# Side-chain swaps in a minibinder against a Polaromonas PEGA domain

The target was a PEGA domain-containing protein from Polaromonas sp.

Target sequence: MKSRLKFFKNASVVFASFWFLSACGNGAYDGVACTTEARSSVDISVLDTLGLPLRDYEVIYQINQGAVQKTICSTSSPCAIDFEKAGAFSFTVSKSGFQSVTGEVTVSKDVCHVITQRVTLTLKAF

Starting binder sequence: SLNAAALRKKLDAAKSPEAKQEVIIKVLDFMYENDVMTPENVRILREVAKEYLGGMSLREIAEKSTSDTKQETLAALDAAEAQQ

Predicted complex (target, then binder):
Amino acid sequence: MKSRLKFFKNASVVFASFWFLSACGNGAYDGVACTTEARSSVDISVLDTLGLPLRDYEVIYQINQGAVQKTICSTSSPCAIDFEKAGAFSFTVSKSGFQSVTGEVTVSKDVCHVITQRVTLTLKAF
Amino acid sequence: SLNAAALRKKLDAAKSPEAKQEVIIKVLDFMYENDVMTPENVRILREVAKEYLGGMSLREIAEKSTSDTKQETLAALDAAEAQQ
Repeated sequence: MKSRLKFFKNASVVFASFWFLSACGNGAYDGVACTTEARSSVDISVLDTLGLPLRDYEVIYQINQGAVQKTICSTSSPCAIDFEKAGAFSFTVSKSGFQSVTGEVTVSKDVCHVITQRVTLTLKAF
Repeated sequence: SLNAAALRKKLDAAKSPEAKQEVIIKVLDFMYENDVMTPENVRILREVAKEYLGGMSLREIAEKSTSDTKQETLAALDAAEAQQ
């Protein structure tokens, strides 16, 4: 199924192609239509050494060495670390009873949204 | 999902049937605690447990638990097995 709901990306903008081919000329139309949902900057999957998802951990992070921020990840689902922020993320994942793990990832954006980076990390119990 | 190769490695390192049972009990408790007692994870655990402790079902092994969460783990296991 991969595909492709390209309609989201270009949908309404292209709608007028038959019409504008004949009419326009002076460039009054110039937009790229963006979807309005916020996309996560980083999705972190945190696993134990058996590949089972962990829950109830925290992620402390900085973007471009800026202010220290914290996200509490309360479920075993992948955890979103901020939304629509690009930059060089550095982070530390901590959970009681487990050795902390650090990581880094660079998040870029296109004209509309960040390009979500998906990271998988393994925590090892003490 | 549960990594069968990693689980076999832990079971190989457990030196007795009782130690192997304890590994499996801890995995079941972990799956309950982290809300990942899924039909897929239970199927993998059952297949590997059969390789090492073929005379016992997962439920029989889980009933040997002394964990504070034993009853909750048993209920989650029963629910996951009912979905298979």

All structures and effects on binding described here came from a prediction model, so they are presumably fair estimates but were not measured.

## 1. L45A

The L45A swap was predicted to be harmful relative to the starting design, which served as the parent. The binder's Leu45, in helix 3, had made no persistent contact with the target, yet the alanine mutant could not be placed on the target with confidence. The contacts did not explain this. Shortening a leucine can loosen a helical bundle, so the cost may have arisen within the binder's own fold.

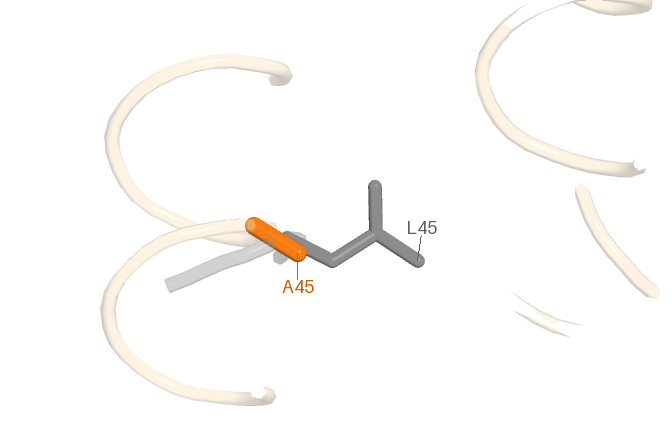
The L45A site, with no target residue near enough to draw; close-ups show the old side chain in gray, the new one in orange and target residues in blue. These views use one predicted model apiece and draw its polar contacts as dashes; a bond that most other predictions lack is treated as absent in the text.

## 2. F30Y

Predicted affinity was far lower with F30Y. In the parent, the ring of Phe30 projected from helix 2 and rested against Asp48, Leu52 and Leu54 of the target. With tyrosine there, the binding mode became uncertain. Tyrosine adds only a hydroxyl, but that group lengthens a rigid side chain and needs a hydrogen-bonding partner. The ring may have had no way to accommodate it while staying against the leucines.

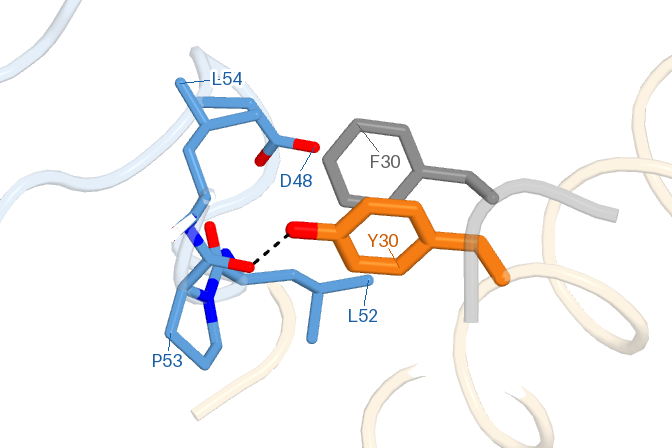
F30Y beside the target's Asp48, Leu52, Pro53 and Leu54.

## 3. K10A

The K10A mutant ranked far below the parent. Lys10, in the binder's helix 1, had lain against the target's Leu50, and its replacement left no dependable model of the complex. Although lysine ends in a charge, its stalk of methylene groups can cover a hydrophobic neighbor. The lone methyl of alanine was probably too short to do the same.

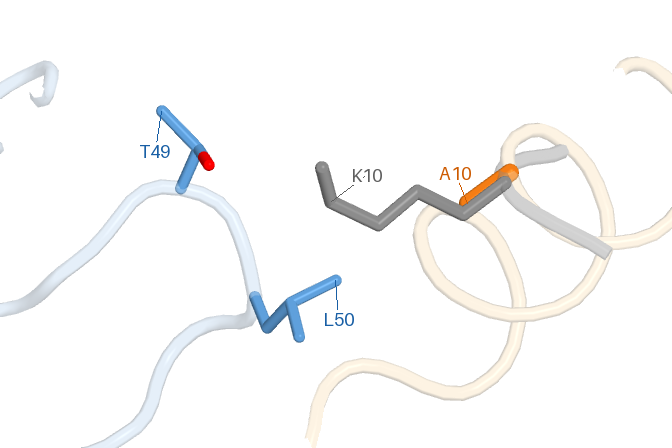
K10A with Thr49 and Leu50 of the target.

## 4. N3I

N3I was also predicted to be very harmful. Asn3, in the binder's N-terminal loop, had touched the target's Leu50 and joined it through a hydrogen bond between the two backbones. The isoleucine mutant had no well-defined position on the target.

A hydrophobic residue might seem a natural neighbor for leucine, but a backbone hydrogen bond depends on the local shape of the chain. Asparagine readily takes up turn and helix-capping conformations, which the β-branched isoleucine may have disfavored.

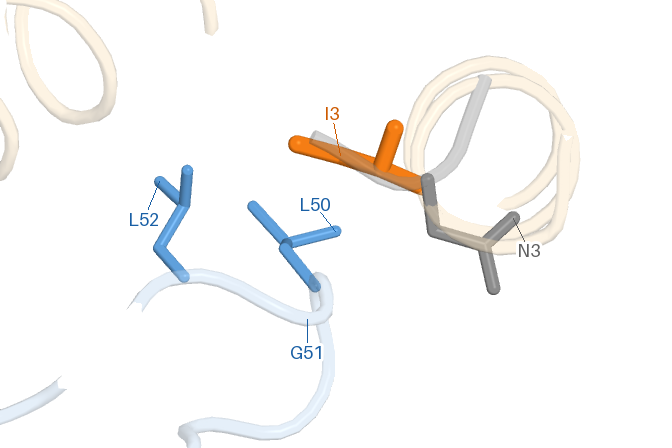
N3I, overlaid on the earlier design's pose, with the target's Leu50, Gly51 and Leu52.

## 5. L2Y

With L2Y, predicted affinity fell far below that of the parent. Leu2, in the same binder loop, had made a hydrophobic contact with the target's Leu52, whereas the tyrosine mutant gave no trustworthy arrangement of the two chains. A longer, flat ring with a polar tip may have fitted poorly where two compact aliphatic side chains had met. It could also have disturbed the neighboring backbone bond from the binder's Asn3.

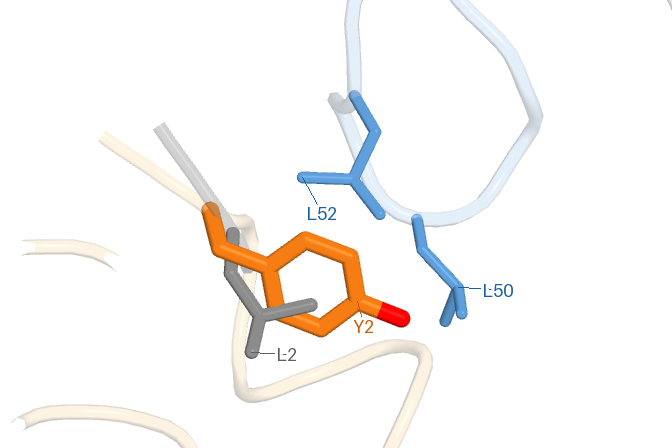
L2Y, superimposed on the earlier design's pose, near the target's Leu50 and Leu52.

## 6. K10E

The K10E mutant ranked far higher than the parent. Glu10 lay against the target's Leu50 just as lysine had, and further along the interface the binder's Asn34 gained a contact with the target's Leu54.

Together with the alanine result, this suggested that position 10 needed enough side chain to reach Leu50, but no positive charge. It was less clear why glutamate did so much better, since no salt bridge to the target appeared. Reversing the charge in a lysine-rich stretch of helix 1 may have steadied the binder and let it settle more closely. K10E was carried forward, and this mutant became the parent.

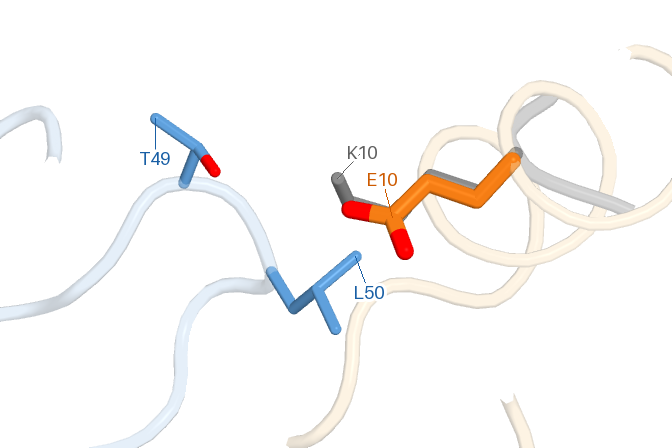
K10E with Thr49 and Leu50 of the target.

## 7. N34E

N34E ranked far lower than the new parent. The binder's Asn34, in helix 2, had nestled against the target's Leu54 and Arg55 and formed a hydrogen bond to the backbone of Arg55. Its own backbone had bonded to the target's Ser76. With glutamate, the complex was no longer confidently predicted.

An acid near an arginine can look attractive, but the existing bond was to that arginine's main chain. Glutamate is longer than asparagine and lacks its amide hydrogen-bond donor, and either difference could have spoiled the fit.

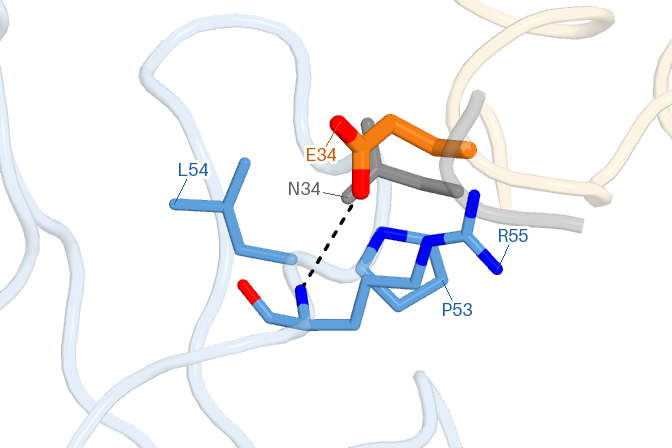
N34E beside the target's Pro53, Leu54 and Arg55.

## 8. P17Q

A large drop in predicted affinity followed P17Q. Neither proline nor glutamine at this position in the binder's helix 2 kept up a contact with the target, so the interface offered no explanation. Proline is often favorable at the start of a helix, and losing its rigidity may have affected how the binder held its shape.

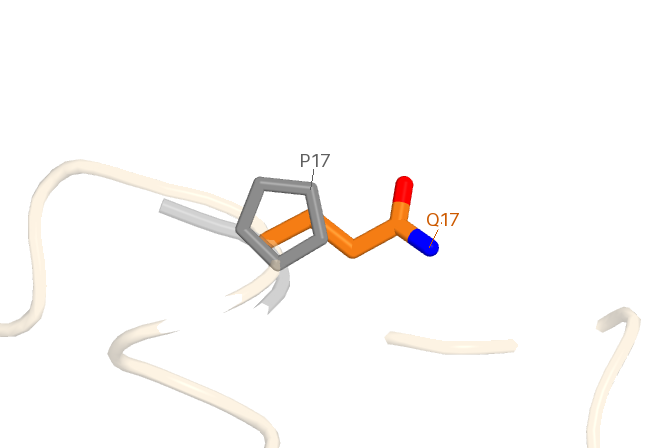
The P17Q site, with no target residue close enough to be shown.

## 9. V27M

The V27M swap was predicted to do considerable harm. Val27, in the binder's helix 2, had only grazed the target's Leu50 and Leu52. Methionine offered a longer hydrophobic side chain, but the mutant's placement on the target became unreliable. The light contact evidently did not mean that there was room to fill, and the extra length may have crowded those leucines or the binder's own helices.

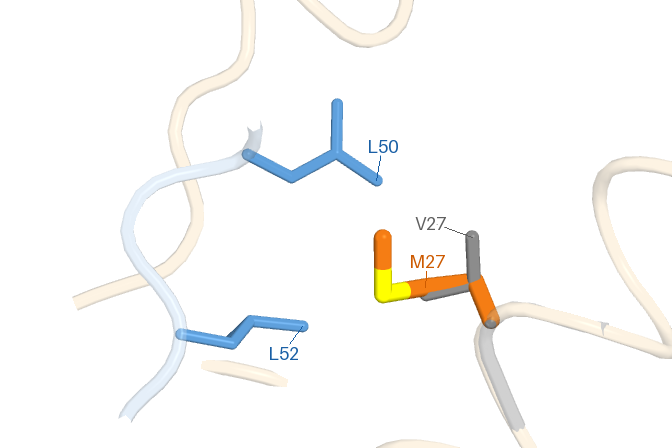
V27M, laid over the earlier design's pose, with the target's Leu50 and Leu52.

## 10. N34D

N34D left the binder ranked far below the parent. The parent's Asn34 had contacted Leu54, Arg55 and Ser76 of the target, but no convincing binding mode emerged for aspartate.

Because aspartate nearly matches asparagine in size and shape, excess length could not account for both acidic mutants. Both replaced a neutral amide with a carboxylate, which cannot donate a hydrogen bond and is costly to remove from water. The amide's bond to the Arg55 backbone therefore seemed the likeliest thing to have been missed.

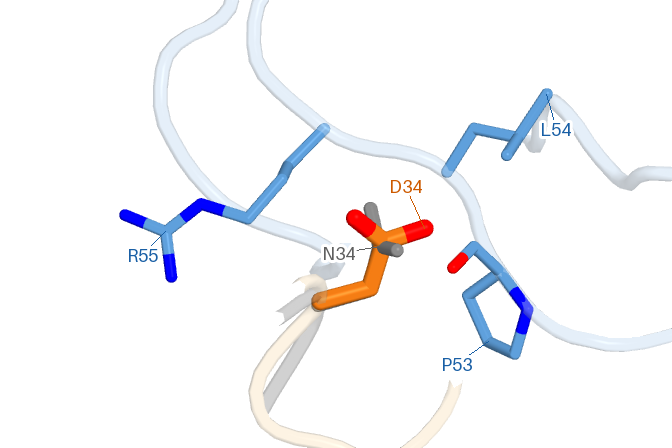
N34D beside the target's Pro53, Leu54 and Arg55.

## 11. D35E

Predicted affinity was much lower for D35E. Asp35, in the binder loop after helix 2, had merely brushed the target's Arg55 and Ser76. The longer glutamate reached Arg55 and formed a salt bridge, while the binder's Asn34 lost its contact with the target's Leu54.

An exposed salt bridge often contributes little, because water already solvates both charges well. Forming this one may have pulled the neighboring asparagine out of its best position. The same Asn34 contact with Leu54 had appeared with K10E, which hinted that it marked a well-seated binder.

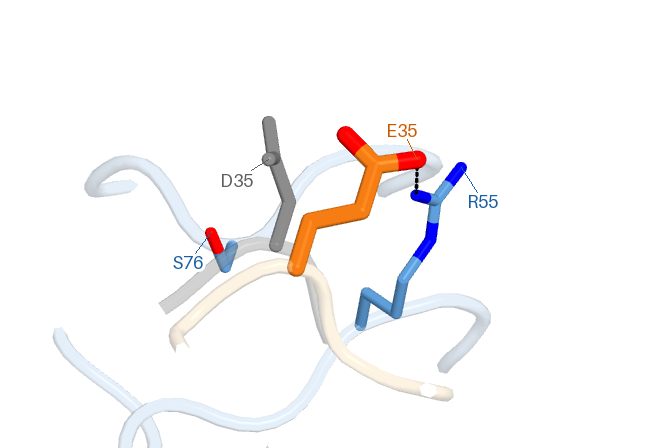
D35E with Arg55 and Ser76 of the target.

## 12. L7P

The L7P mutant ranked far lower than its parent. The binder's Leu7 had made only a glancing contact with the target's Leu50, yet with proline the model could not settle on a bound position. Position 7 lay within helix 1, where proline removes a backbone hydrogen-bond donor and tends to bend the chain. This probably disturbed the segment that presented Asn3, Ala6 and Glu10 to the target's Leu50.

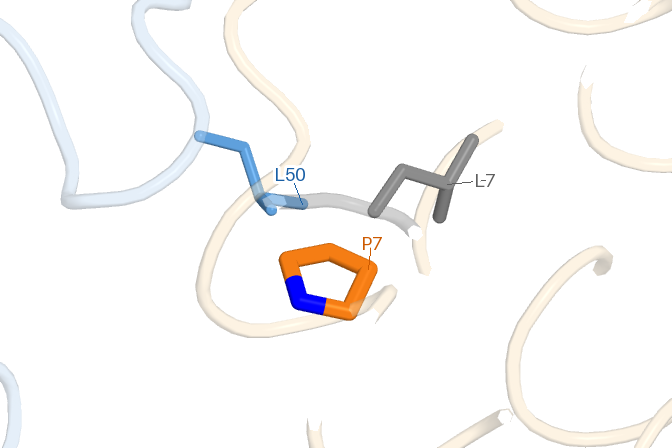
L7P, overlaid on the earlier design's pose, near the target's Leu50.

## 13. F30R

F30R was predicted to be helpful. The binder's Phe30 had rested against the target's Asp48, Leu52 and Leu54 without offering anything to the aspartate's charge. Arg30 formed a salt bridge with Asp48, kept the contact with Leu52 and reached the target's Phe98, although it no longer lay against Leu54.

Arginine seemed to suit this mixed patch because its flexible stalk could follow nonpolar surface while its guanidinium group met the acid. Tyrosine had also brought a polar tip here, but an uncharged one on a rigid ring. F30R was retained alongside K10E, making the double mutant the parent.

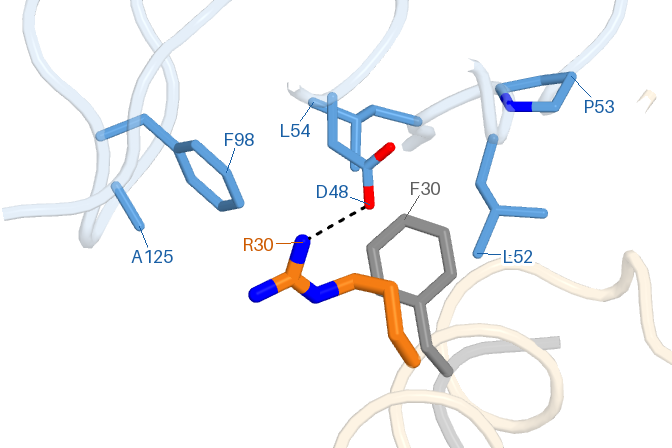
F30R among the target's Asp48, Leu52, Pro53, Leu54, Phe98 and Ala125.

## 14. P39A

P39A was predicted to be harmless, ranking about level with the parent. Position 39, in the binder's helix 3, had no lasting contact with the target as either proline or alanine. In contrast to Pro17, this proline appeared dispensable, so distance from the target alone did not tell which swaps would be tolerated. The swap brought no clear gain and was not carried forward.

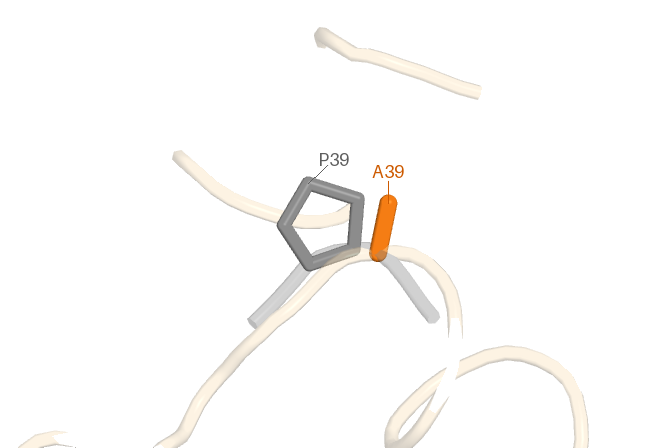
The P39A site, with no target residue within drawing range.

## 15. V36T

The V36T swap lowered predicted affinity. Val36, in the binder loop after helix 2, had sat against the target's Pro53, and threonine preserved that contact. Elsewhere, the binder's Arg30 came to lie against the target's Asp48 and lost touch with Leu52.

Threonine has nearly the shape of valine, with a hydroxyl in place of one methyl. That hydroxyl was probably a poorer partner for the nonpolar proline ring, and the loss of the arginine's hydrophobic contact may have added to the cost.

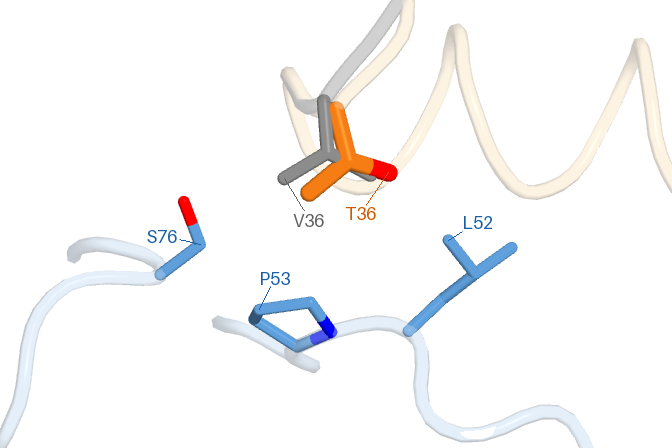
V36T with the target's Leu52, Pro53 and Ser76.

## 16. R30K

The R30K mutant ranked below the parent. Like arginine, lysine at binder position 30 formed a salt bridge with the target's Asp48, but the contacts with Leu52 and Phe98 disappeared. Charge alone thus seemed insufficient. Arginine's longer reach and broad, flat end probably let it pair with the acid and cover the adjacent hydrophobic surface at the same time, so the parent was kept.

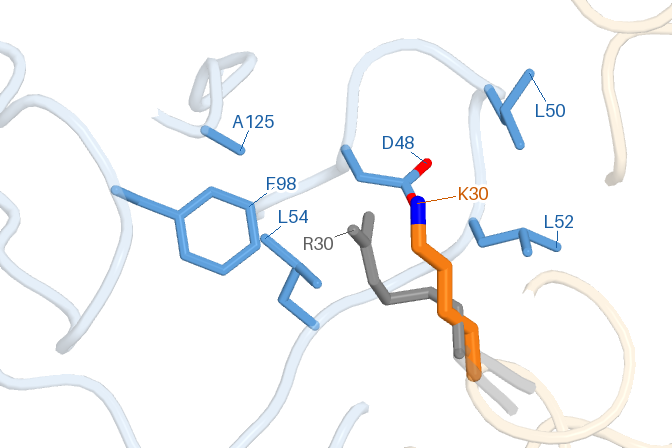
R30K among the target's Asp48, Leu50, Leu52, Leu54, Phe98 and Ala125.

## The final design and what the target favored

The best design overall was K10E/F30R, which ranked far higher than the starting binder and had a confidently predicted interface.

Final binder sequence: SLNAAALRKELDAAKSPEAKQEVIIKVLDRMYENDVMTPENVRILREVAKEYLGGMSLREIAEKSTSDTKQETLAALDAAEAQQ

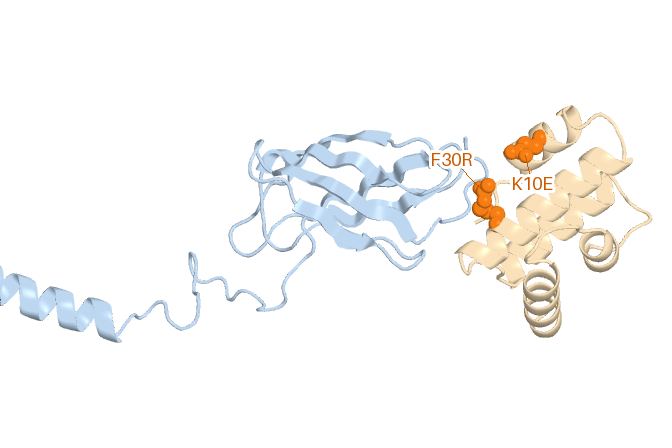
The whole final complex, with the target in pale blue, the binder in pale orange and the K10E/F30R side chains as orange spheres.

The predictions favored a binder that fitted closely around the target loop from Asp48 to Arg55, with compact or flexible side chains covering its hydrophobic residues. The binder's Ala6 and Glu10 met Leu50, its Leu2 and Met31 met Leu52, and its Val36 met Pro53, although Ala6 and Met31 were never varied. At position 10, glutamate was preferred to lysine, and alanine appeared too short.

Among the polar contacts, the predictions favored asparagine at binder position 3, whose backbone bonded to that of Leu50, and a neutral amide at position 34, against Leu54, Arg55 and Ser76. Position 30 did best with arginine, which combined a salt bridge to the target's Asp48 with contacts to Leu52 and Phe98.

They disfavored tyrosine at binder positions 2 and 30, a longer side chain at 27, β-branched isoleucine at 3, an acid at 34, a hydroxyl at 36 and proline within helix 1. Pro17 and Leu45 were best left in place despite lying away from the target. Salt bridges that came with a loss of nonpolar contact, as with Glu35 and Lys30, ranked lower, and the preferred charge pair was the one whose side chain also covered the hydrophobic surface beside it.